Designing an antibody Fv against a 4-oxalocrotonate tautomerase-like domain-containing protein from Bacillota

Target: MPIIHVTVTKKLPADVKADLMEYFAEQICANTSTLSKNIYVYIHEMEKENVRKLAPTVLIDWTMMPDRTDDAKKPIMAAMTDKLAEVCGEEYRQEIVIIFNDIPLAGAMLGGETRSENPSK

Starting Fv, with heavy and light chains each numbered sequentially: VH: EVQLQQSGAELVKPGASVKLSCTASGFTDDILALHWVKQRPEQGLEWIGRISFLTGSAKYDPKFQGKATITADTSSNAAYLQLSSLTSEDTAVYFCARLQNLSDYWGQGTLVTVSS VL: DIVLTQSPASLAVSLGQRATISCRASESVSRYLSFVMHWYQQKPGQPPKLLIYRISNLASGIPTRFSGSGSRTDFTLTINPVEADDVATYYCQQEYLYRVAFGGGTKLEIK

Folding the sequences together gives this model.
Amino acid sequence: MPIIHVTVTKKLPADVKADLMEYFAEQICANTSTLSKNIYVYIHEMEKENVRKLAPTVLIDWTMMPDRTDDAKKPIMAAMTDKLAEVCGEEYRQEIVIIFNDIPLAGAMLGGETRSENPSK
Amino acid sequence: EVQLQQSGAELVKPGASVKLSCTASGFTDDILALHWVKQRPEQGLEWIGRISFLTGSAKYDPKFQGKATITADTSSNAAYLQLSSLTSEDTAVYFCARLQNLSDYWGQGTLVTVSS
Amino acid sequence: DIVLTQSPASLAVSLGQRATISCRASESVSRYLSFVMHWYQQKPGQPPKLLIYRISNLASGIPTRFSGSGSRTDFTLTINPVEADDVATYYCQQEYLYRVAFGGGTKLEIK
């Protein structure tokens, strides 16, 4: 169950956001055994007054449970970076930050059961 | 068994339109997208475009803008390629494909012949 | 857009020798971190078959005598040693940001 939070300090058109979220899901599915229905993507557009001046234009928090190799993470993050640079402008490439977080199955709960108690993928 | 089954050969007149189909079966993972590829007799492969099964959004090579329309029916796991205003340059085998880093699947190809 | 140029257009190689097929991009691909190059084999009357994915990884069931390498503008498919079953046309294929394109193809024949 990959969970992706995209924080942007730049306003994006709705169709661009939809294409971005789909692209991220496709890249995860193409590089892992993850089913598309198990991928959650959220976009958070920040107001200027809520962002420190030197903060990156895009921050992605990508959380995933163990079942992925390091080899799959880099291609996915590279694709996310390229897509965001295309969408936001190449000049913003150095302001795209992606943080990957591994969490244990016991650290996630769905419907009152941990993922270690009810593992599904 | 994983298969991409394409519709049968077409013989059509110049100026007409044709719609080709590709149906996916036996996949245990998400299809995500299907691609269409053109190959004229004794010529190379040309990417036409792709269709997303998630959103129904199509992307095209600029060369095929206005010539090709790619659609999908997610309930039947089918993708379609419509070619308009046919000319002799459209005589080719048309492949559908699922192109992914770890594996690919190709349909058998559909021959379209445009004859006067 | 990045344009691929394959060379040579045709190649004749003796059995047991080394075949080298080149695919050149019109600009350095290092600009796109997610850029990948794939290699396909196509025999007459058949659809293409994946040989090499993501520049250098062998596709399932492909013999180790096929290999791929490259970076920036220059990409190479190597067949060593060449066997009779390798008579086919070979295509490079790029992918980045939903964009897909094929090289012009290289026809391999046995001398």

All structures and binding effects here are computed predictions, not measurements.

Mutant 1. The swaps are heavy L32F, heavy R50S and light F35I. In the starting parent, heavy Leu32 rests against target Cys29, heavy Arg50 forms a salt bridge with target Glu26, and light Phe35 grazes target Asp82. This mutant falls far below the parent in predicted binding, and no reliable complex emerges. Losing the salt bridge is a plausible cause, but the swaps cannot be separated.

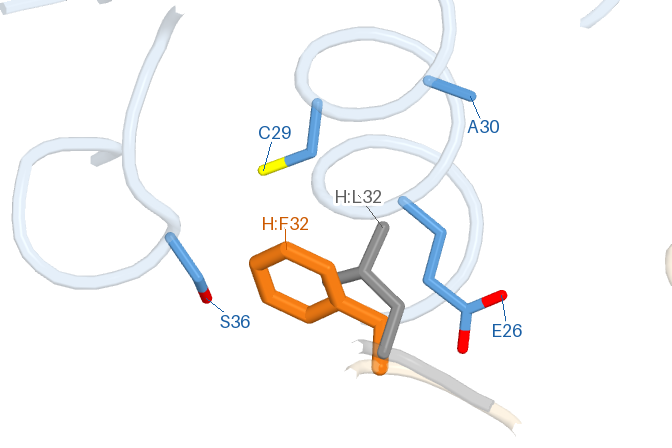
Heavy L32F overlaid on the parent's pose, with the old side chain gray, the new one orange, and target Glu26, Cys29, Ala30 and Ser36 blue. Throughout, dashed lines are the polar contacts of just the one model drawn; some don't hold up in repeat predictions, and the text doesn't count them.

Mutant 2. Heavy R50S now accompanies heavy T55I, replacing the partner of target Glu26 and a threonine that hydrogen-bonds to target Glu22. The computed outcome is a large loss, again without a dependable pose. Both target glutamates lose polar partners, which probably matters.

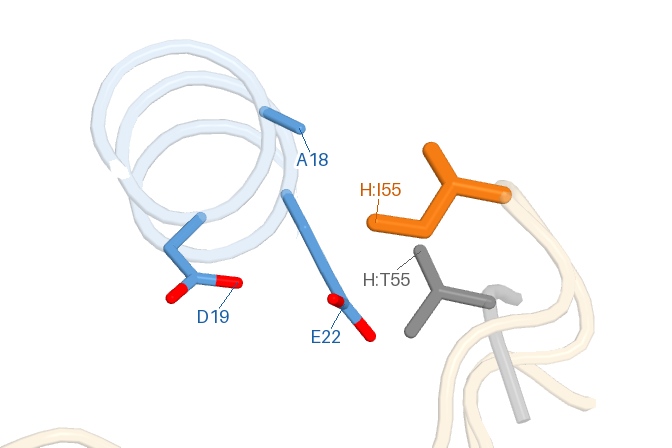
Heavy T55I beside target Ala18, Asp19 and Glu22.

Mutant 3. Heavy N101R replaces an asparagine that only brushes target Asn31. With this swap, binding is predicted to hold about level, and the parent stays. Arginine lies against target Asn31, apparently adding little.

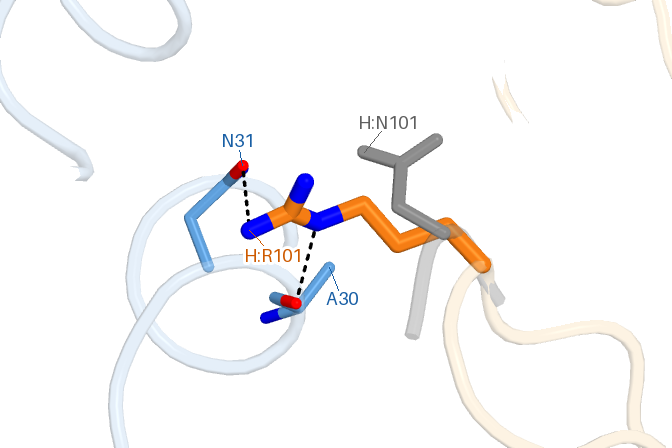
Heavy N101R beside target Ala30 and Asn31.

Mutant 4. Light Y32R replaces a tyrosine in faint contact with target Asp82. The mutant roughly matches the parent in modelled binding and is not kept. The arginine pairs with target Glu90 but sits near target Arg93, and light Arg99 loses its salt bridge to target Glu86. These charge effects may cancel.

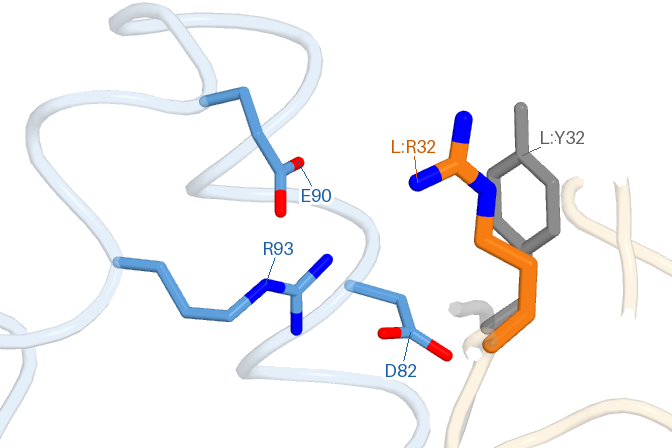
Light Y32R with target Asp82, Glu90 and Arg93.

Mutant 5. Heavy T28R alters a residue with no lasting target contact. The predicted result is essentially no change, so the parent stands. Arginine finds no partner either. Heavy Asp29 takes over from heavy Asp30 in bonding to target Ser36, while heavy Lys59 loses target Asp19, in what seems an even exchange.

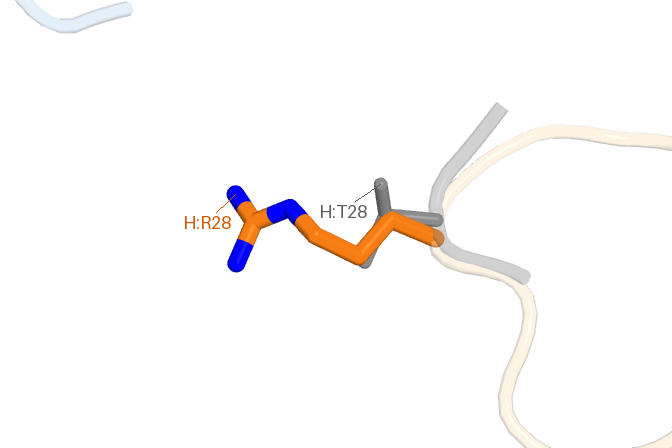
Heavy T28R, with the parent overlaid on the mutant's pose and no target residue near enough to draw.

Mutant 6. Light L97N and light R99A replace a leucine lying against target Asp82, Lys83 and Glu86, and an arginine paired with that glutamate. Binding is expected to be roughly maintained, and neither swap is kept. The asparagine hydrogen-bonds to target Lys83 and Glu86, while the alanine makes no stable contact. These bonds and added packing elsewhere may offset the lost charge pairing.

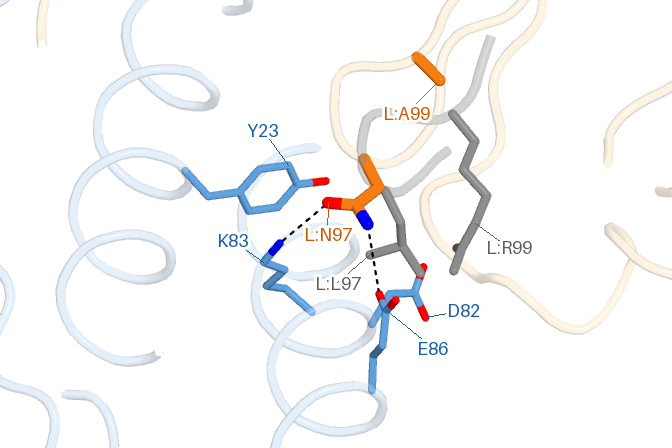
Light L97N and R99A with target Tyr23, Asp82, Lys83 and Glu86.

Mutant 7. The swaps are heavy T55R, light L97F and light Y98L. Beforehand, the threonine bonds to target Glu22, the leucine touches target Asp82, Lys83 and Glu86, and the tyrosine leans on target Tyr23 and bonds to its backbone. The mutant is predicted to outperform the parent and replaces it. Heavy Arg55 forms a salt bridge with target Glu22 and reaches target Ala18. Light Phe97 adds target Tyr23 to the old leucine's contacts, and light Leu98 meets target Tyr23 and Glu26. Complementary charge and broader packing probably help, though this mutant cannot divide the credit.

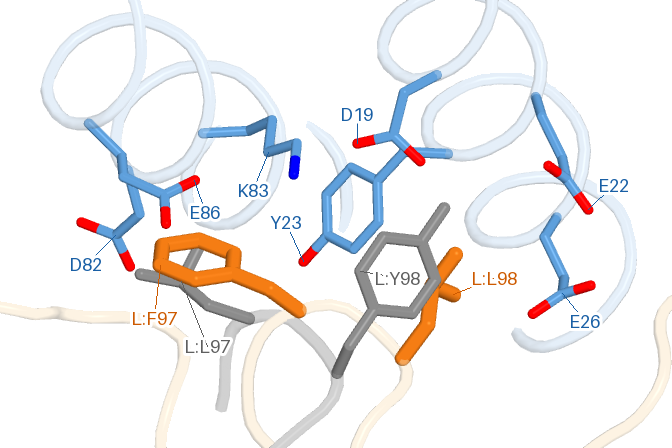
Light L97F and Y98L among target residues including Tyr23, Glu26, Asp82, Lys83 and Glu86.

Mutant 8. Heavy R50P, light L33V and light F35A change the arginine paired with target Glu26, a leucine whose backbone bonds to target Asp82, and a phenylalanine skimming that aspartate. The modelled outcome is a large loss, and the parent remains. No trustworthy pose results. Proline removes the charge and may distort the backbone. Every mutant lacking heavy Arg50 so far fares badly, although each carries other swaps.

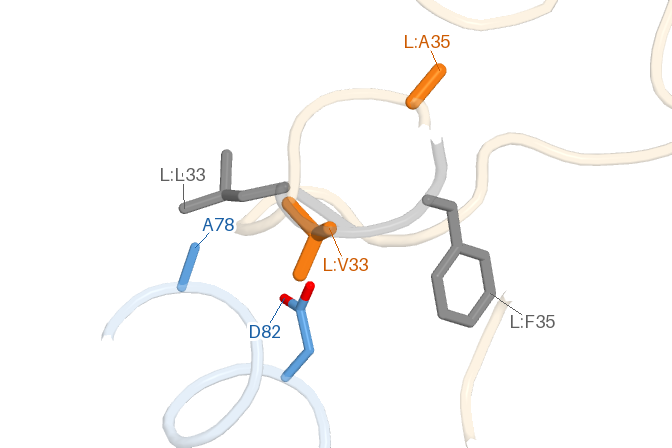
Light L33V and F35A overlaid on the parent's pose, near target Ala78 and Asp82.

Mutant 9. Heavy S57Y enlarges a serine that just reaches target Glu22. Predicted binding stays about the same, and the swap is dropped. The tyrosine has no persistent contact, so its ring presumably goes unused.

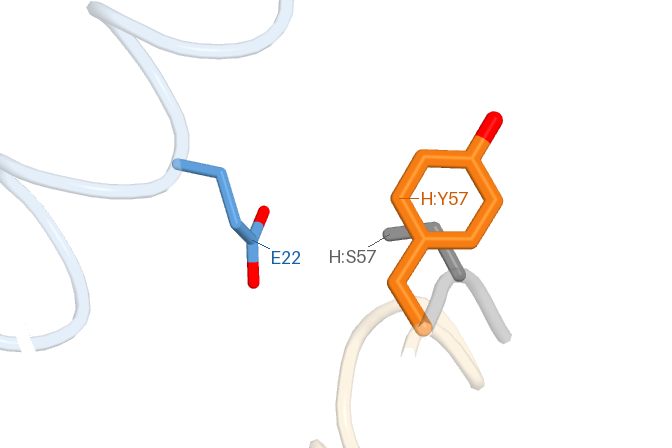
Heavy S57Y near target Glu22.

Mutant 10. Light F97L restores leucine where phenylalanine spans target Tyr23, Asp82, Lys83 and Glu86. The mutant greatly underperforms the parent in computed binding, so phenylalanine stays. Leucine retains only target Tyr23 and Lys83, and the pose shifts. The broad ring likely steadies this parent. That need may depend on its neighbours, since leucine and asparagine fare similarly in mutant 6's comparison, where light Tyr98 is still present.

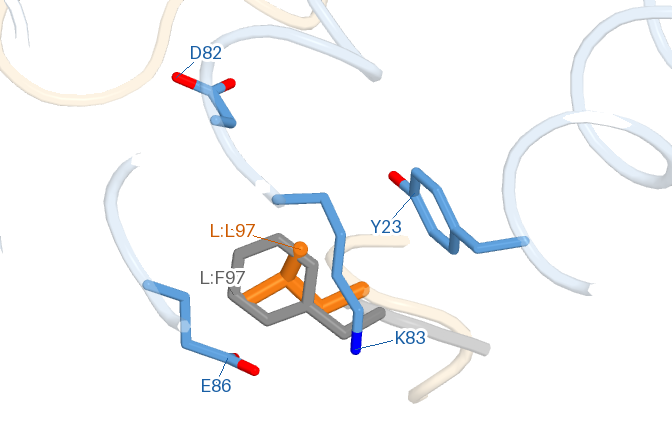
Light F97L with target Tyr23, Asp82, Lys83 and Glu86.

Mutant 11. Heavy S52Y and light R31E replace a serine hydrogen-bonded to target Glu22 and an arginine salt-bridged to target Glu90. The predicted effect is a large loss, and both are discarded. The Fv cannot be placed with confidence. Tyrosine may crowd the serine's site, and the new glutamate may repel target Glu90.

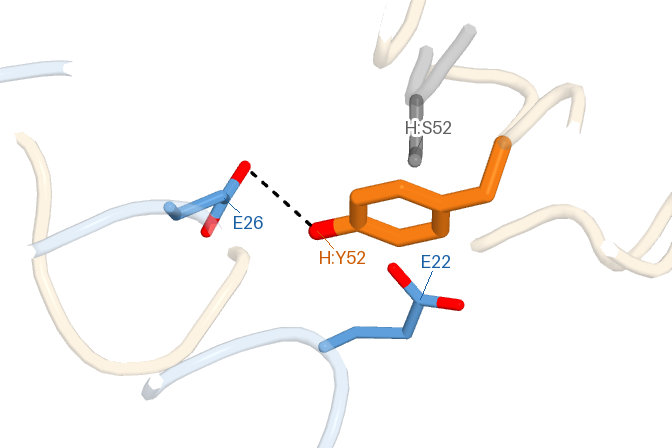
Heavy S52Y beside target Glu22 and Glu26.

Mutant 12. Light R31Y alone replaces the arginine that lies against target Glu90 and pairs with its charge. Binding is expected to be reduced, so arginine stays. Tyrosine merely grazes target Arg93, suggesting that the lost salt bridge is useful.

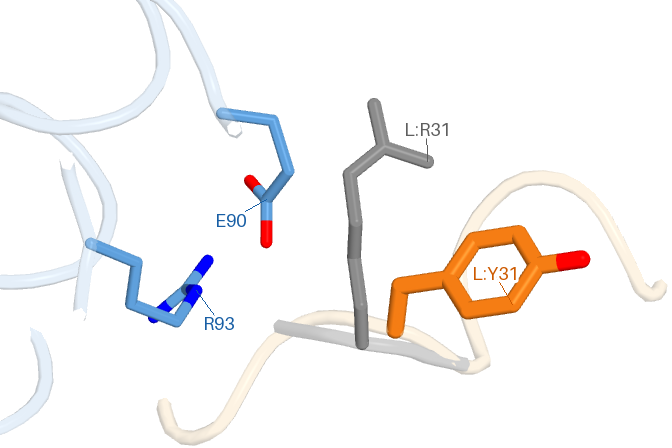
Light R31Y near target Glu90 and Arg93.

Mutant 13. Light V29R and light V100R replace valines that make no consistent target contact. This mutant surpasses the parent in predicted binding, and both swaps carry forward. Neither arginine engages the target steadily. Heavy Asp29 settles against target Leu35 and replaces heavy Asp30 in bonding to target Ser36, while some packing is lost elsewhere. Mutant 5 has a similar rearrangement without benefit, so the contacts do not explain this gain.

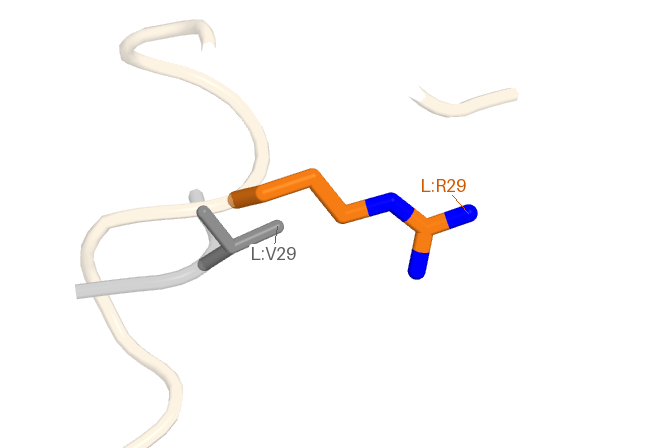
Light V29R, with no target residue near enough to draw.

Mutant 14. The swaps are heavy I31S, L32P and N101R. The isoleucine has no regular partner, the leucine covers target Glu26, Cys29 and Ser36, and the asparagine now bonds to target Asn31 and, backbone to backbone, target Ala30. The computed outcome is a loss, leaving the parent in place. Serine gains no contact, proline keeps only target Glu26, and arginine scarcely reaches target Ala30 and Asn31. Reduced packing and lost hydrogen bonds are likely causes. Heavy N101R is neutral in mutant 3, but there the asparagine has no such bonds to lose.

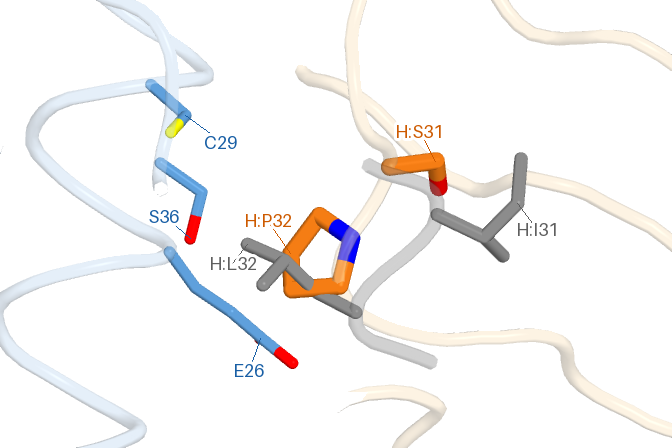
Heavy L32P and I31S with target Glu26, Cys29 and Ser36.

Mutant 15. Light V36Y replaces a valine with no sustained target contact. With this swap, predicted binding is enhanced, and the mutant becomes the parent. Tyrosine rests on target Pro75, probably because its ring reaches a nonpolar surface that valine cannot. Light Tyr32, Phe97 and Leu98 also gain packing, although light Arg54 and Tyr96 give up contacts.

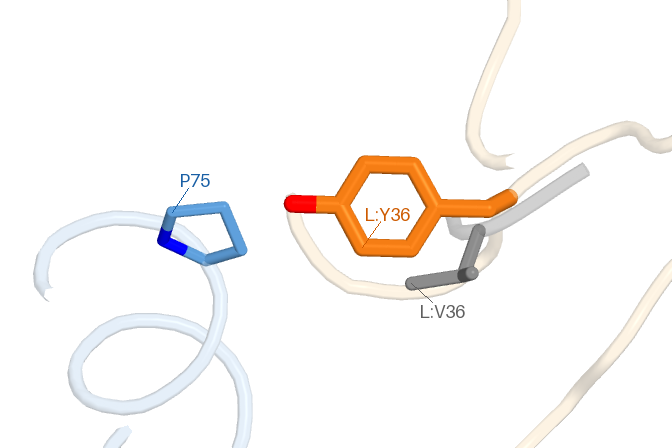
Light V36Y beside target Pro75.

Mutant 15 is the best design overall, with predicted binding far better than the start and a confidently modelled interface. It carries heavy T55R and light V29R, V36Y, L97F, Y98L and V100R.

Final Fv: VH: EVQLQQSGAELVKPGASVKLSCTASGFTDDILALHWVKQRPEQGLEWIGRISFLRGSAKYDPKFQGKATITADTSSNAAYLQLSSLTSEDTAVYFCARLQNLSDYWGQGTLVTVSS VL: DIVLTQSPASLAVSLGQRATISCRASESRSRYLSFYMHWYQQKPGQPPKLLIYRISNLASGIPTRFSGSGSRTDFTLTINPVEADDVATYYCQQEYFLRRAFGGGTKLEIK

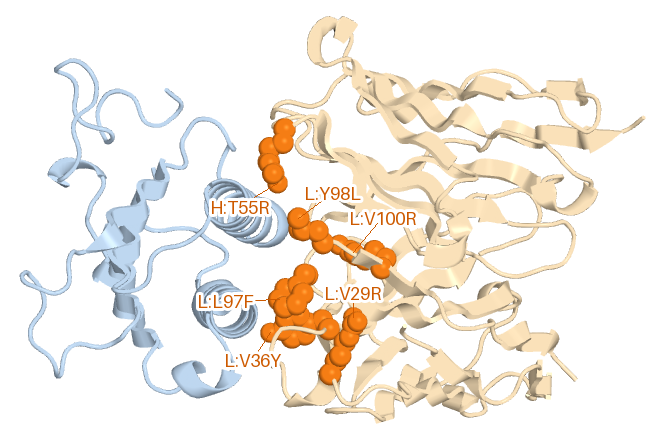
The final complex, with the target pale blue, the Fv pale orange, and side chains that differ from the start as orange spheres.

What does this target want from a binder? The predictions favor positive or hydrogen-bonding partners for its acidic helices. Heavy Arg50, Arg55 and the small Ser52 serve the patch of target Asp19, Glu22 and Glu26. Light Arg31 pairs with target Glu90, and light residues 32 to 34 supply hydrogen bonds to target Asp82 and Glu86.

They also favor aromatic rings at light 97, against target Tyr23 and the helix around target Lys83, and at light 36, against target Pro75. Leucines at heavy 32 and light 98 add packing, while polar heavy Asp29 and Asn101 bond to target Ser36 and Asn31. Light Arg29 and Arg100 are favored together, for unclear reasons.

The predictions argue against shrinking light Phe97 or removing the charge of light Arg31. On the weaker evidence of combined swaps, they also discourage replacing heavy Arg50, adding bulk at heavy 52, or putting proline at heavy 32.